Designing a minibinder for a Mesorhabditis trafficking protein

The target is the trafficking protein particle complex subunit 2-like protein of Mesorhabditis. Its binding site spans a helix bearing both hydrophobic and acidic side chains, a neighboring strand and a loop.

Target sequence: MINPGNGALCISIVGKENARLWSGLSDDASRVVCEVELFAHVSLDIVDERATKATENYLGQVYSDHLYKCFAYVSSTGVKFVLVTDSKSQGLRDSEMRAIFKKLHHAYCNAISNPFYVVGQPIKSKHLTEAAKQIFAQ

Starting binder, 71 residues: QSEAEIRAEYAGKSLEELRADLAEARHRLTQAKRLYAKYRGSGEERTVRYLQRKIADARMRIRILKEKIAQ

Folding the sequences together gives this model.
Amino acid sequence: MINPGNGALCISIVGKENARLWSGLSDDASRVVCEVELFAHVSLDIVDERATKATENYLGQVYSDHLYKCFAYVSSTGVKFVLVTDSKSQGLRDSEMRAIFKKLHHAYCNAISNPFYVVGQPIKSKHLTEAAKQIFAQ
Amino acid sequence: QSEAEIRAEYAGKSLEELRADLAEARHRLTQAKRLYAKYRGSGEERTVRYLQRKIADARMRIRILKEKIAQ
Repeated sequence: MINPGNGALCISIVGKENARLWSGLSDDASRVVCEVELFAHVSLDIVDERATKATENYLGQVYSDHLYKCFAYVSSTGVKFVLVTDSKSQGLRDSEMRAIFKKLHHAYCNAISNPFYVVGQPIKSKHLTEAAKQIFAQ
Repeated sequence: QSEAEIRAEYAGKSLEELRADLAEARHRLTQAKRLYAKYRGSGEERTVRYLQRKIADARMRIRILKEKIAQ
């Protein structure tokens, strides 16, 4: 691994009933895809709990184990954005994490503004792909 | 994670740090048990096995941390 970065491994955007709208994996996550996906899966239960009590869209760290941390953001329309990071890497500051979710939310909004997009369907977006690439490269 | 790797993780920590780690391990155990109860019998066998591993890891960490704090 040449770029240790911020430890980001996985980005997921899920809609109603956790329908997968978009996901991206860093190169570092390729060997642990199944484990990271299980971690993200159970993390979404905690996201749902935290969202019922939240006063803002950014939830912060919602779940962790000794290998991974999950950070979450829930839009006003109930779309869930999660970022899974390695627990052992240096973490991002609060402001940096908020900026990541702002970038992801903006790219998401751009992608769904297409008049042919059907709400709830998987998203194909160069903007989301590029945003995720930039986040993993940090 | 093996017992030896876990003991190495806690090596050299102060009493205050060990007590914080114990509180965290207890919280993770409680959370893993709650999630396990939700998924038990659901047919999601990979998720159940994953949560069983988390419970076992947290129990081992609690045991090791209690030993080190008692020293």

Every structure and binding outcome described here is computed, not measured.

The binder engages mainly through its second and third helices. Its Leu35, Tyr50 and Leu51 cover a hydrophobic patch formed by target Leu38, Phe39, Val42 and Tyr63, while polar side chains meet target His41, Asp45, Glu49, Ser64, Asp65 and His66. Each mutant is made from and compared with the working design, the best so far. Residues belong to the binder unless marked as the target's.

The first mutant, with threonine in place of Arg28 and tryptophan in place of Glu44, should bind far less tightly than the starting design. Arg28 hydrogen-bonds to target Ser64 and His66, whereas the short threonine only grazes that region. Tryptophan rests against target His41 without glutamate's hydrogen bond, and Tyr50 loses its bond to target Asp65. Polar anchors thus disappear on both sides of the site.

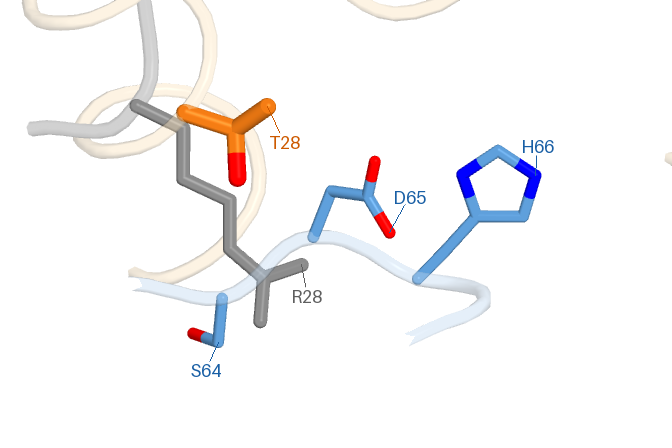
Threonine in place of Arg28 near target Ser64, Asp65 and His66, with the old side chain gray, the new one orange and target residues blue. The close-ups each come from a single predicted structure, whose polar contacts are dashed; a bond that most other predictions lack is treated as absent in the text.

Computationally, the binder carrying tyrosine in place of Arg46 and asparagine in place of Tyr50 fares much worse, with no reliable placement on the target. Arg46 is marginal to the interface, but Tyr50 covers target Leu38 and Phe39 and hydrogen-bonds to target Asp65. Losing that ring is the likelier cause.

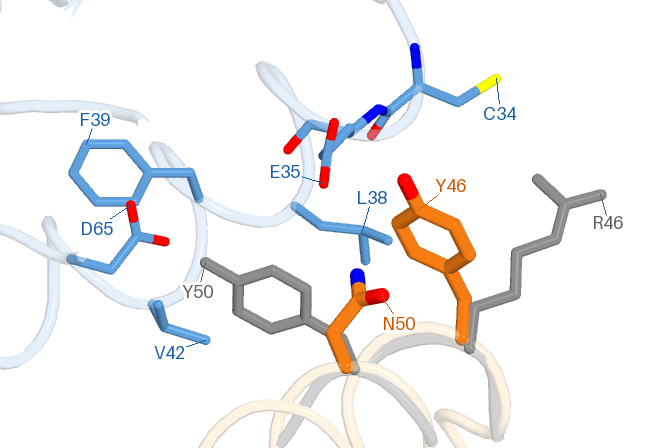
Asparagine at 50 and tyrosine at 46, overlaid on the earlier pose near target Leu38, Phe39 and Asp65.

With phenylalanine in place of Glu9, tryptophan in place of Tyr10 and phenylalanine in place of Arg28, the predicted grip is far weaker, and the pose is uncertain. The first two positions only brush target His66. Phenylalanine at 28 cannot make arginine's hydrogen bonds, though the first-helix substitutions could also disturb the binder's fold.

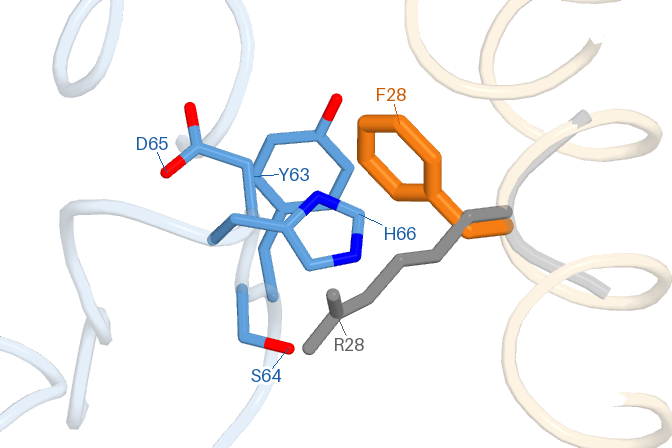
Phenylalanine at 28, overlaid on the earlier pose near target Ser64, Asp65 and His66.

A mutant with lysine in place of Tyr39, leucine in place of Thr47 and phenylalanine in place of Tyr50 should bind less tightly. Leucine and phenylalanine both reach the hydrophobic patch, but without its hydroxyl the ring at 50 cannot bond to target Asp65. Lys39 forms a salt bridge to target Asp45 while Lys38 loses its own, and all three positions 39, 44 and 47 give up their contacts with target His41. Extra hydrophobic contact apparently does not repay these losses.

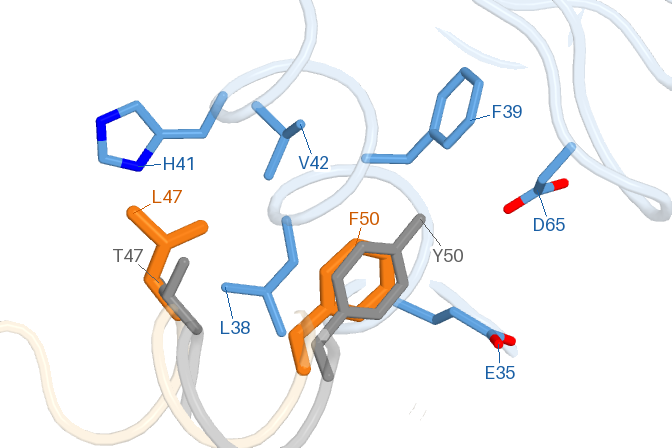
Phenylalanine at 50 and leucine at 47 beside target Leu38, Phe39, His41 and Val42.

Histidine in place of Arg28 and isoleucine in place of Tyr39 compare unfavorably in the calculation. Histidine preserves arginine's contacts, so suspicion falls on isoleucine, which hardly reaches target Asp45 and lacks tyrosine's hydrogen bond to it and contact with target His41. Lys38 also shifts its salt bridge from target Asp45 to Glu49, and Glu44 lets go of target His41.

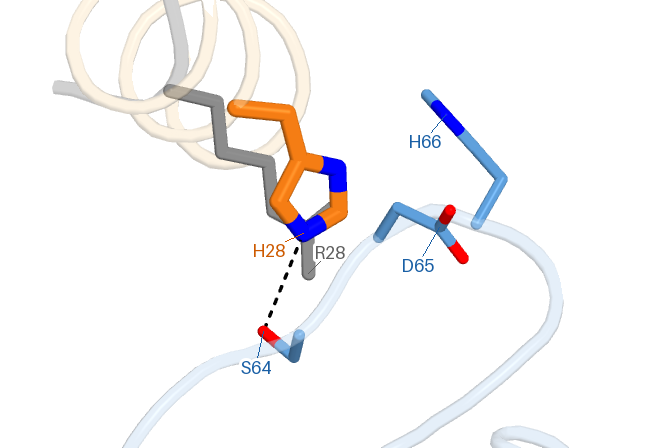
Histidine at 28 beside target Ser64, Asp65 and His66.

With glutamine in place of Arg34, glutamate in place of Leu35 and leucine in place of Asp57, the modelled grip is far worse, and no dependable pose emerges. The substitutions remove a salt bridge to target Glu49 and a hydrogen bond to target His66. They also put a negative charge where leucine lies against target Val42, Tyr63 and the acidic Asp45, probably a costly place for it.

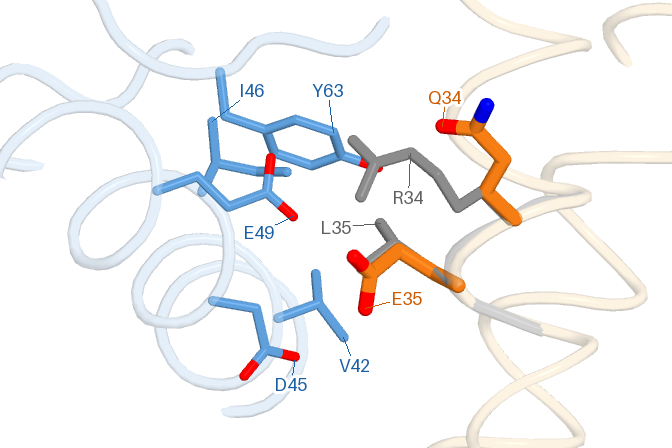
Glutamate at 35 and glutamine at 34, overlaid on the earlier pose near target Val42, Asp45, Glu49 and Tyr63.

The mutant with asparagine in place of Arg28, alanine in place of Thr47 and alanine in place of Lys54 should bind more tightly. Asparagine keeps only the hydrogen bond to target Ser64, Ala47 leaves target His41, and the salt bridge from 54 to target Asp65 vanishes. However, Gln31 gains a hydrogen bond to the backbone of target Val62, Leu35 reaches target Ile46, and Tyr39 reaches target Val42. Smaller side chains may let the helices settle differently, though no single substitution can be credited. All three carry forward as the working design.

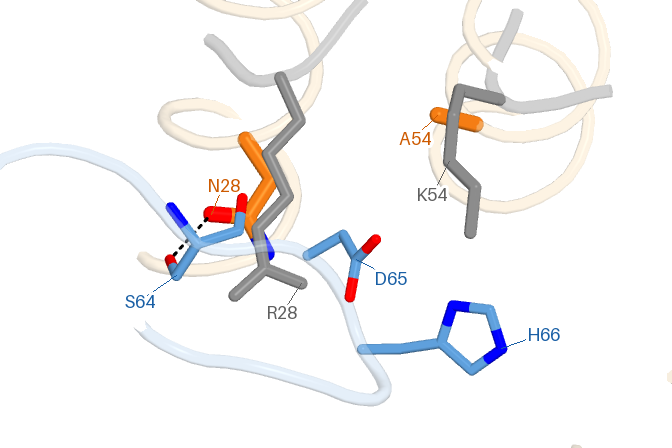
Asparagine at 28 and alanine at 54 near target Ser64, Asp65 and His66.

Computationally, the binder carrying glutamine in place of Arg46 and histidine in place of Tyr50 falls short of this working design. Glutamine keeps arginine's contact with target Leu38. Histidine touches target Leu38 and Phe39 but loses the hydrogen bonds that tyrosine now makes to target Tyr63 and Asp65, probably because it is too short. Gln31 also loses its backbone bond.

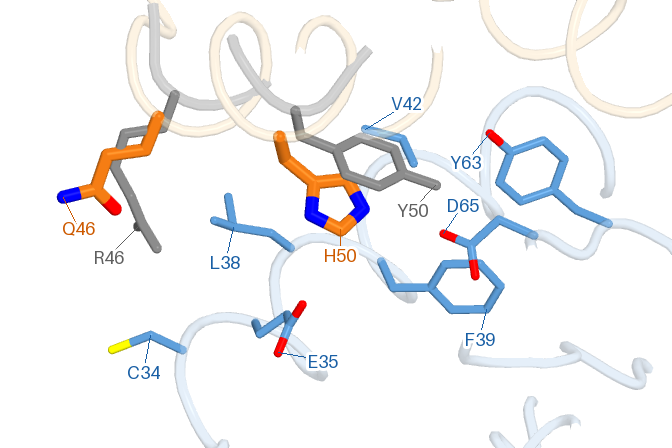
Histidine at 50 and glutamine at 46 near target Leu38, Phe39, Tyr63 and Asp65.

With threonine in place of Gln1 and isoleucine in place of Leu35, the binder is predicted to grip less well. Position 1 only skims target His66 either way. Isoleucine keeps contact with target Ile46 and Tyr63 but loses target Val42, suggesting that side-chain shape matters here as well as hydrophobicity.

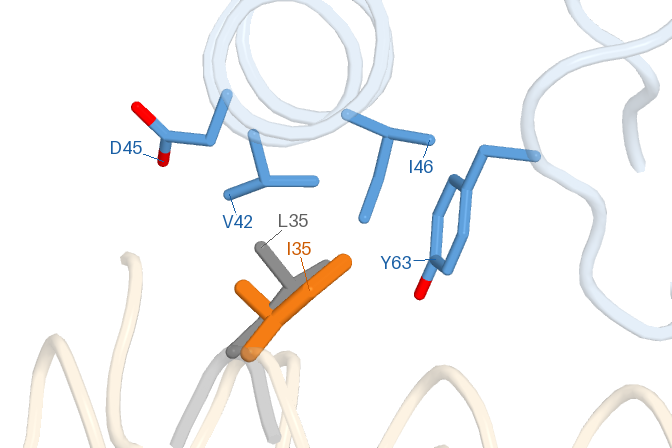
Isoleucine at 35 near target Val42, Ile46 and Tyr63.

Glutamine in place of Asn28, methionine in place of Leu35 and asparagine in place of Ala47 should together weaken binding. Glutamine retains the bond to target Ser64, while methionine trades target Tyr63 for Asp45. Asn47 gains a hydrogen bond to target His41 as Glu44 loses one. With gains and losses so mixed, the contacts give no clear cause.

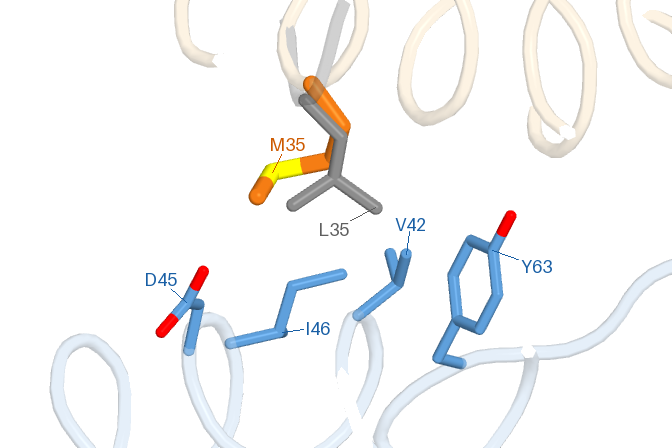
Methionine at 35 near target Val42, Asp45, Ile46 and Tyr63.

In the calculation, the binder carrying glutamate in place of Arg34, histidine in place of Leu35 and isoleucine in place of Tyr39 does far worse and finds no convincing pose. Glutamate would face target Glu49 with a like charge, histidine brings polarity to the hydrophobic patch, and isoleucine cannot hydrogen-bond to target Asp45. Any of these could contribute.

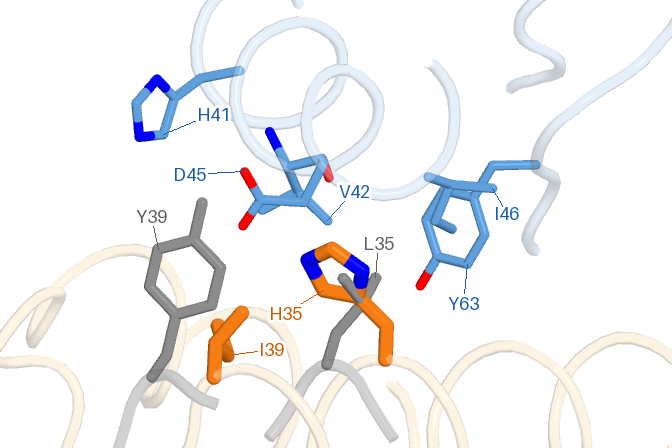
Histidine at 35 and isoleucine at 39 near target His41, Val42, Asp45 and Tyr63.

With proline in place of Ala4 and serine in place of Thr30, the predicted grip is about the same. Neither position has a lasting contact with the target before or after, and the only loss is that of Arg46 against target Leu38. The working design stays as it is.

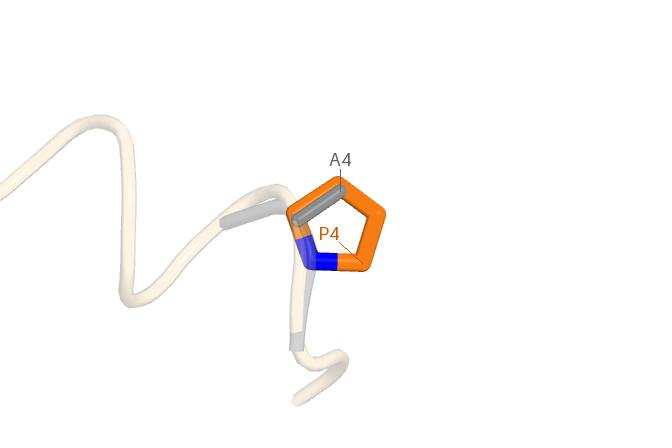
Proline at 4, with no target residue close enough to draw.

A mutant with tryptophan in place of Tyr39, arginine in place of Leu51 and phenylalanine in place of Arg61 should bind less tightly. Tryptophan keeps the bond to target Asp45 but leaves target His41 and Val42, and Phe61 leaves target His66. Where leucine had little contact, Arg51 adds a salt bridge to target Asp45 and hydrogen bonds to target Tyr63 and the Val42 backbone. Yet Asn28 and Gln31 lose their hydrogen bonds and Leu35 loses target Val42, so the new links may come at the expense of the overall fit.

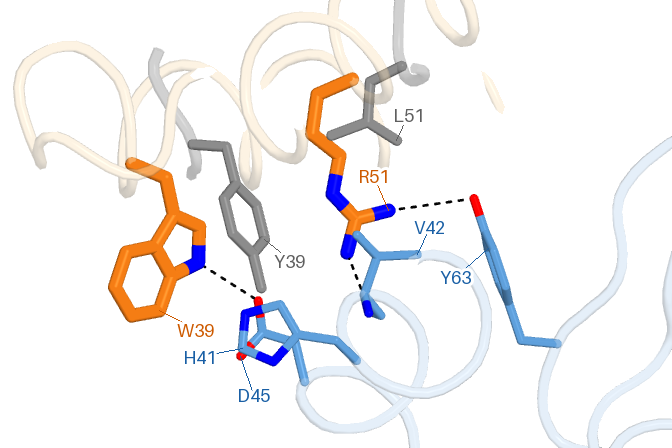
Tryptophan at 39 and arginine at 51 near target His41, Val42, Asp45 and Tyr63.

Computationally, lysine in place of Glu44 and histidine in place of Tyr50 compare very unfavorably. Lysine abandons target His41, and histidine again misses target Tyr63 and Asp65. Asp57 and Arg61 also release target His66. The drop exceeds that of the earlier His50 mutant, hinting that the charge reversal at 44 adds its own cost.

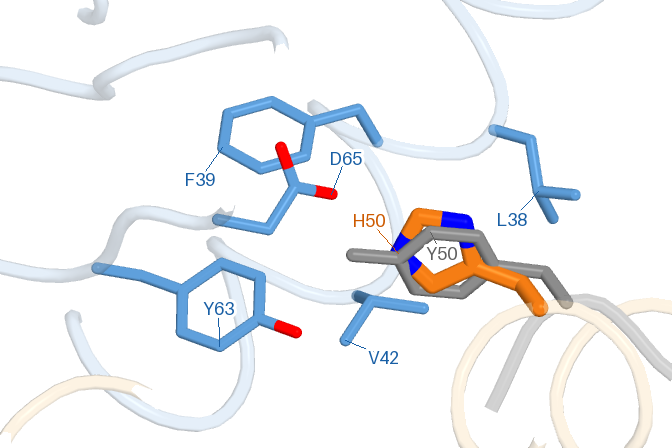
Histidine at 50 near target Leu38, Phe39, Tyr63 and Asp65.

With glutamine in place of Arg34, glutamate in place of Leu35 and alanine in place of Glu44, the expected grip is far weaker, and the binder cannot be placed with confidence. Alanine forfeits the hydrogen bond to target His41. The other two substitutions appeared in an earlier mutant with the same fate, which points to that pair without separating its members.

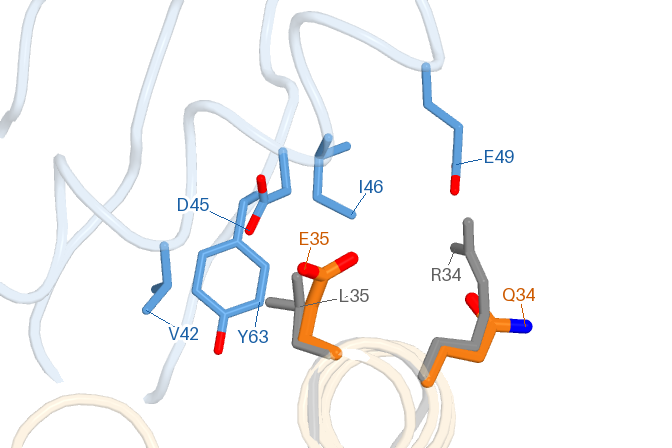
Glutamate at 35 and glutamine at 34, overlaid on the earlier pose near target Val42, Ile46, Glu49 and Tyr63.

The mutant with serine in place of Ala32 and histidine in place of Arg34 should bind more tightly. Alanine only grazes target Tyr63, whereas serine's hydroxyl hydrogen-bonds to it. Histidine replaces the salt bridge to target Glu49 with a hydrogen bond and close packing, and Lys38 moves over from target Asp45 to supply that bridge. Tyr50 trades target Val42 for Glu35 and Phe39. Either substitution may be responsible, and both enter the working design.

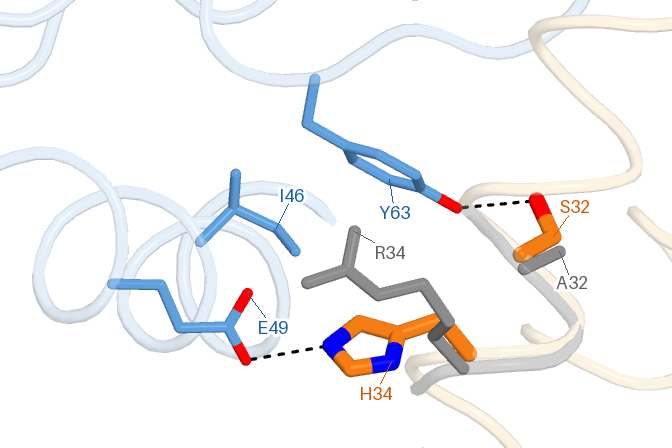
Histidine at 34 and serine at 32 near target Ile46, Glu49 and Tyr63.

Computationally, the binder carrying methionine in place of Glu9, histidine in place of Asn28 and glutamate in place of Lys38 fares much worse, with no trustworthy pose. Methionine removes a salt bridge that Glu9 now makes to target Lys88, and histidine replaces the asparagine bonded to target Ser64. Histidine could make that bond in an earlier mutant, so a likelier culprit is Glu38, which would repel target Glu49 instead of pairing with it.

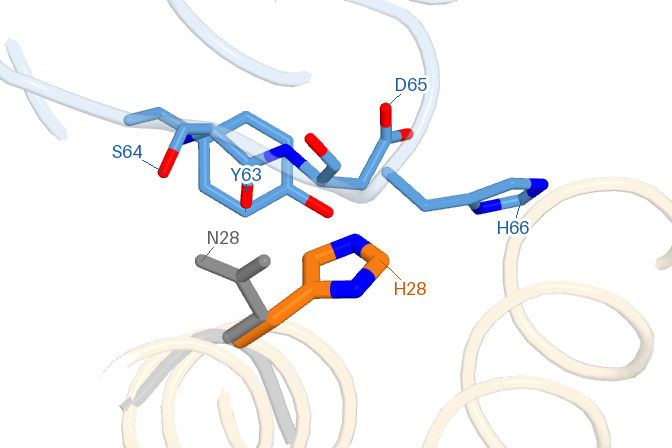
Histidine at 28, overlaid on the earlier pose near target Ser64, Asp65 and His66.

The best design overall carries Asn28, Ser32, His34, Ala47 and Ala54. It is predicted to bind better than the start, with a confidently modelled interface.

Final sequence: QSEAEIRAEYAGKSLEELRADLAEARHNLTQSKHLYAKYRGSGEERAVRYLQRAIADARMRIRILKEKIAQ

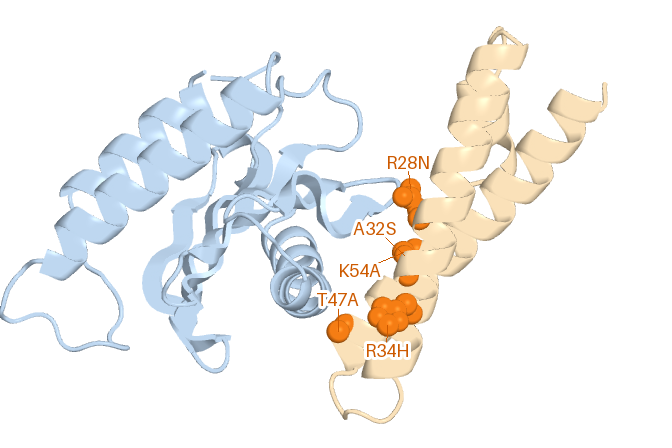
The final complex, target pale blue and binder pale orange, with side chains that differ from the start as orange spheres.

Because substitutions always came in groups, preferences at single positions are inferences. At the center, the predictions favor leucine at 35 against target Val42, Ile46 and Tyr63, supported by Leu51 and flanked by tyrosines at 39 and 50. Each tyrosine offers a ring for the hydrophobic surface and a hydroxyl for an aspartate, target Asp45 and Asp65 respectively. Every mutant replacing Leu35, Tyr39 or Tyr50 is predicted to bind worse, even with similar side chains.

Around this center they favor well-placed polar groups: Asn28 for target Ser64, Gln31 for the target Val62 backbone, Ser32 for target Tyr63, His34 and Lys38 for target Glu49, Glu44 for target His41, and Asp57 and Arg61 for target His66. Alanine suffices at 47 and 54. The predictions argue against acidic residues at 34, 35 or 38, which face the acidic side of the target helix, against giving up Glu44, and against adding bulky contacts at the cost of existing hydrogen bonds.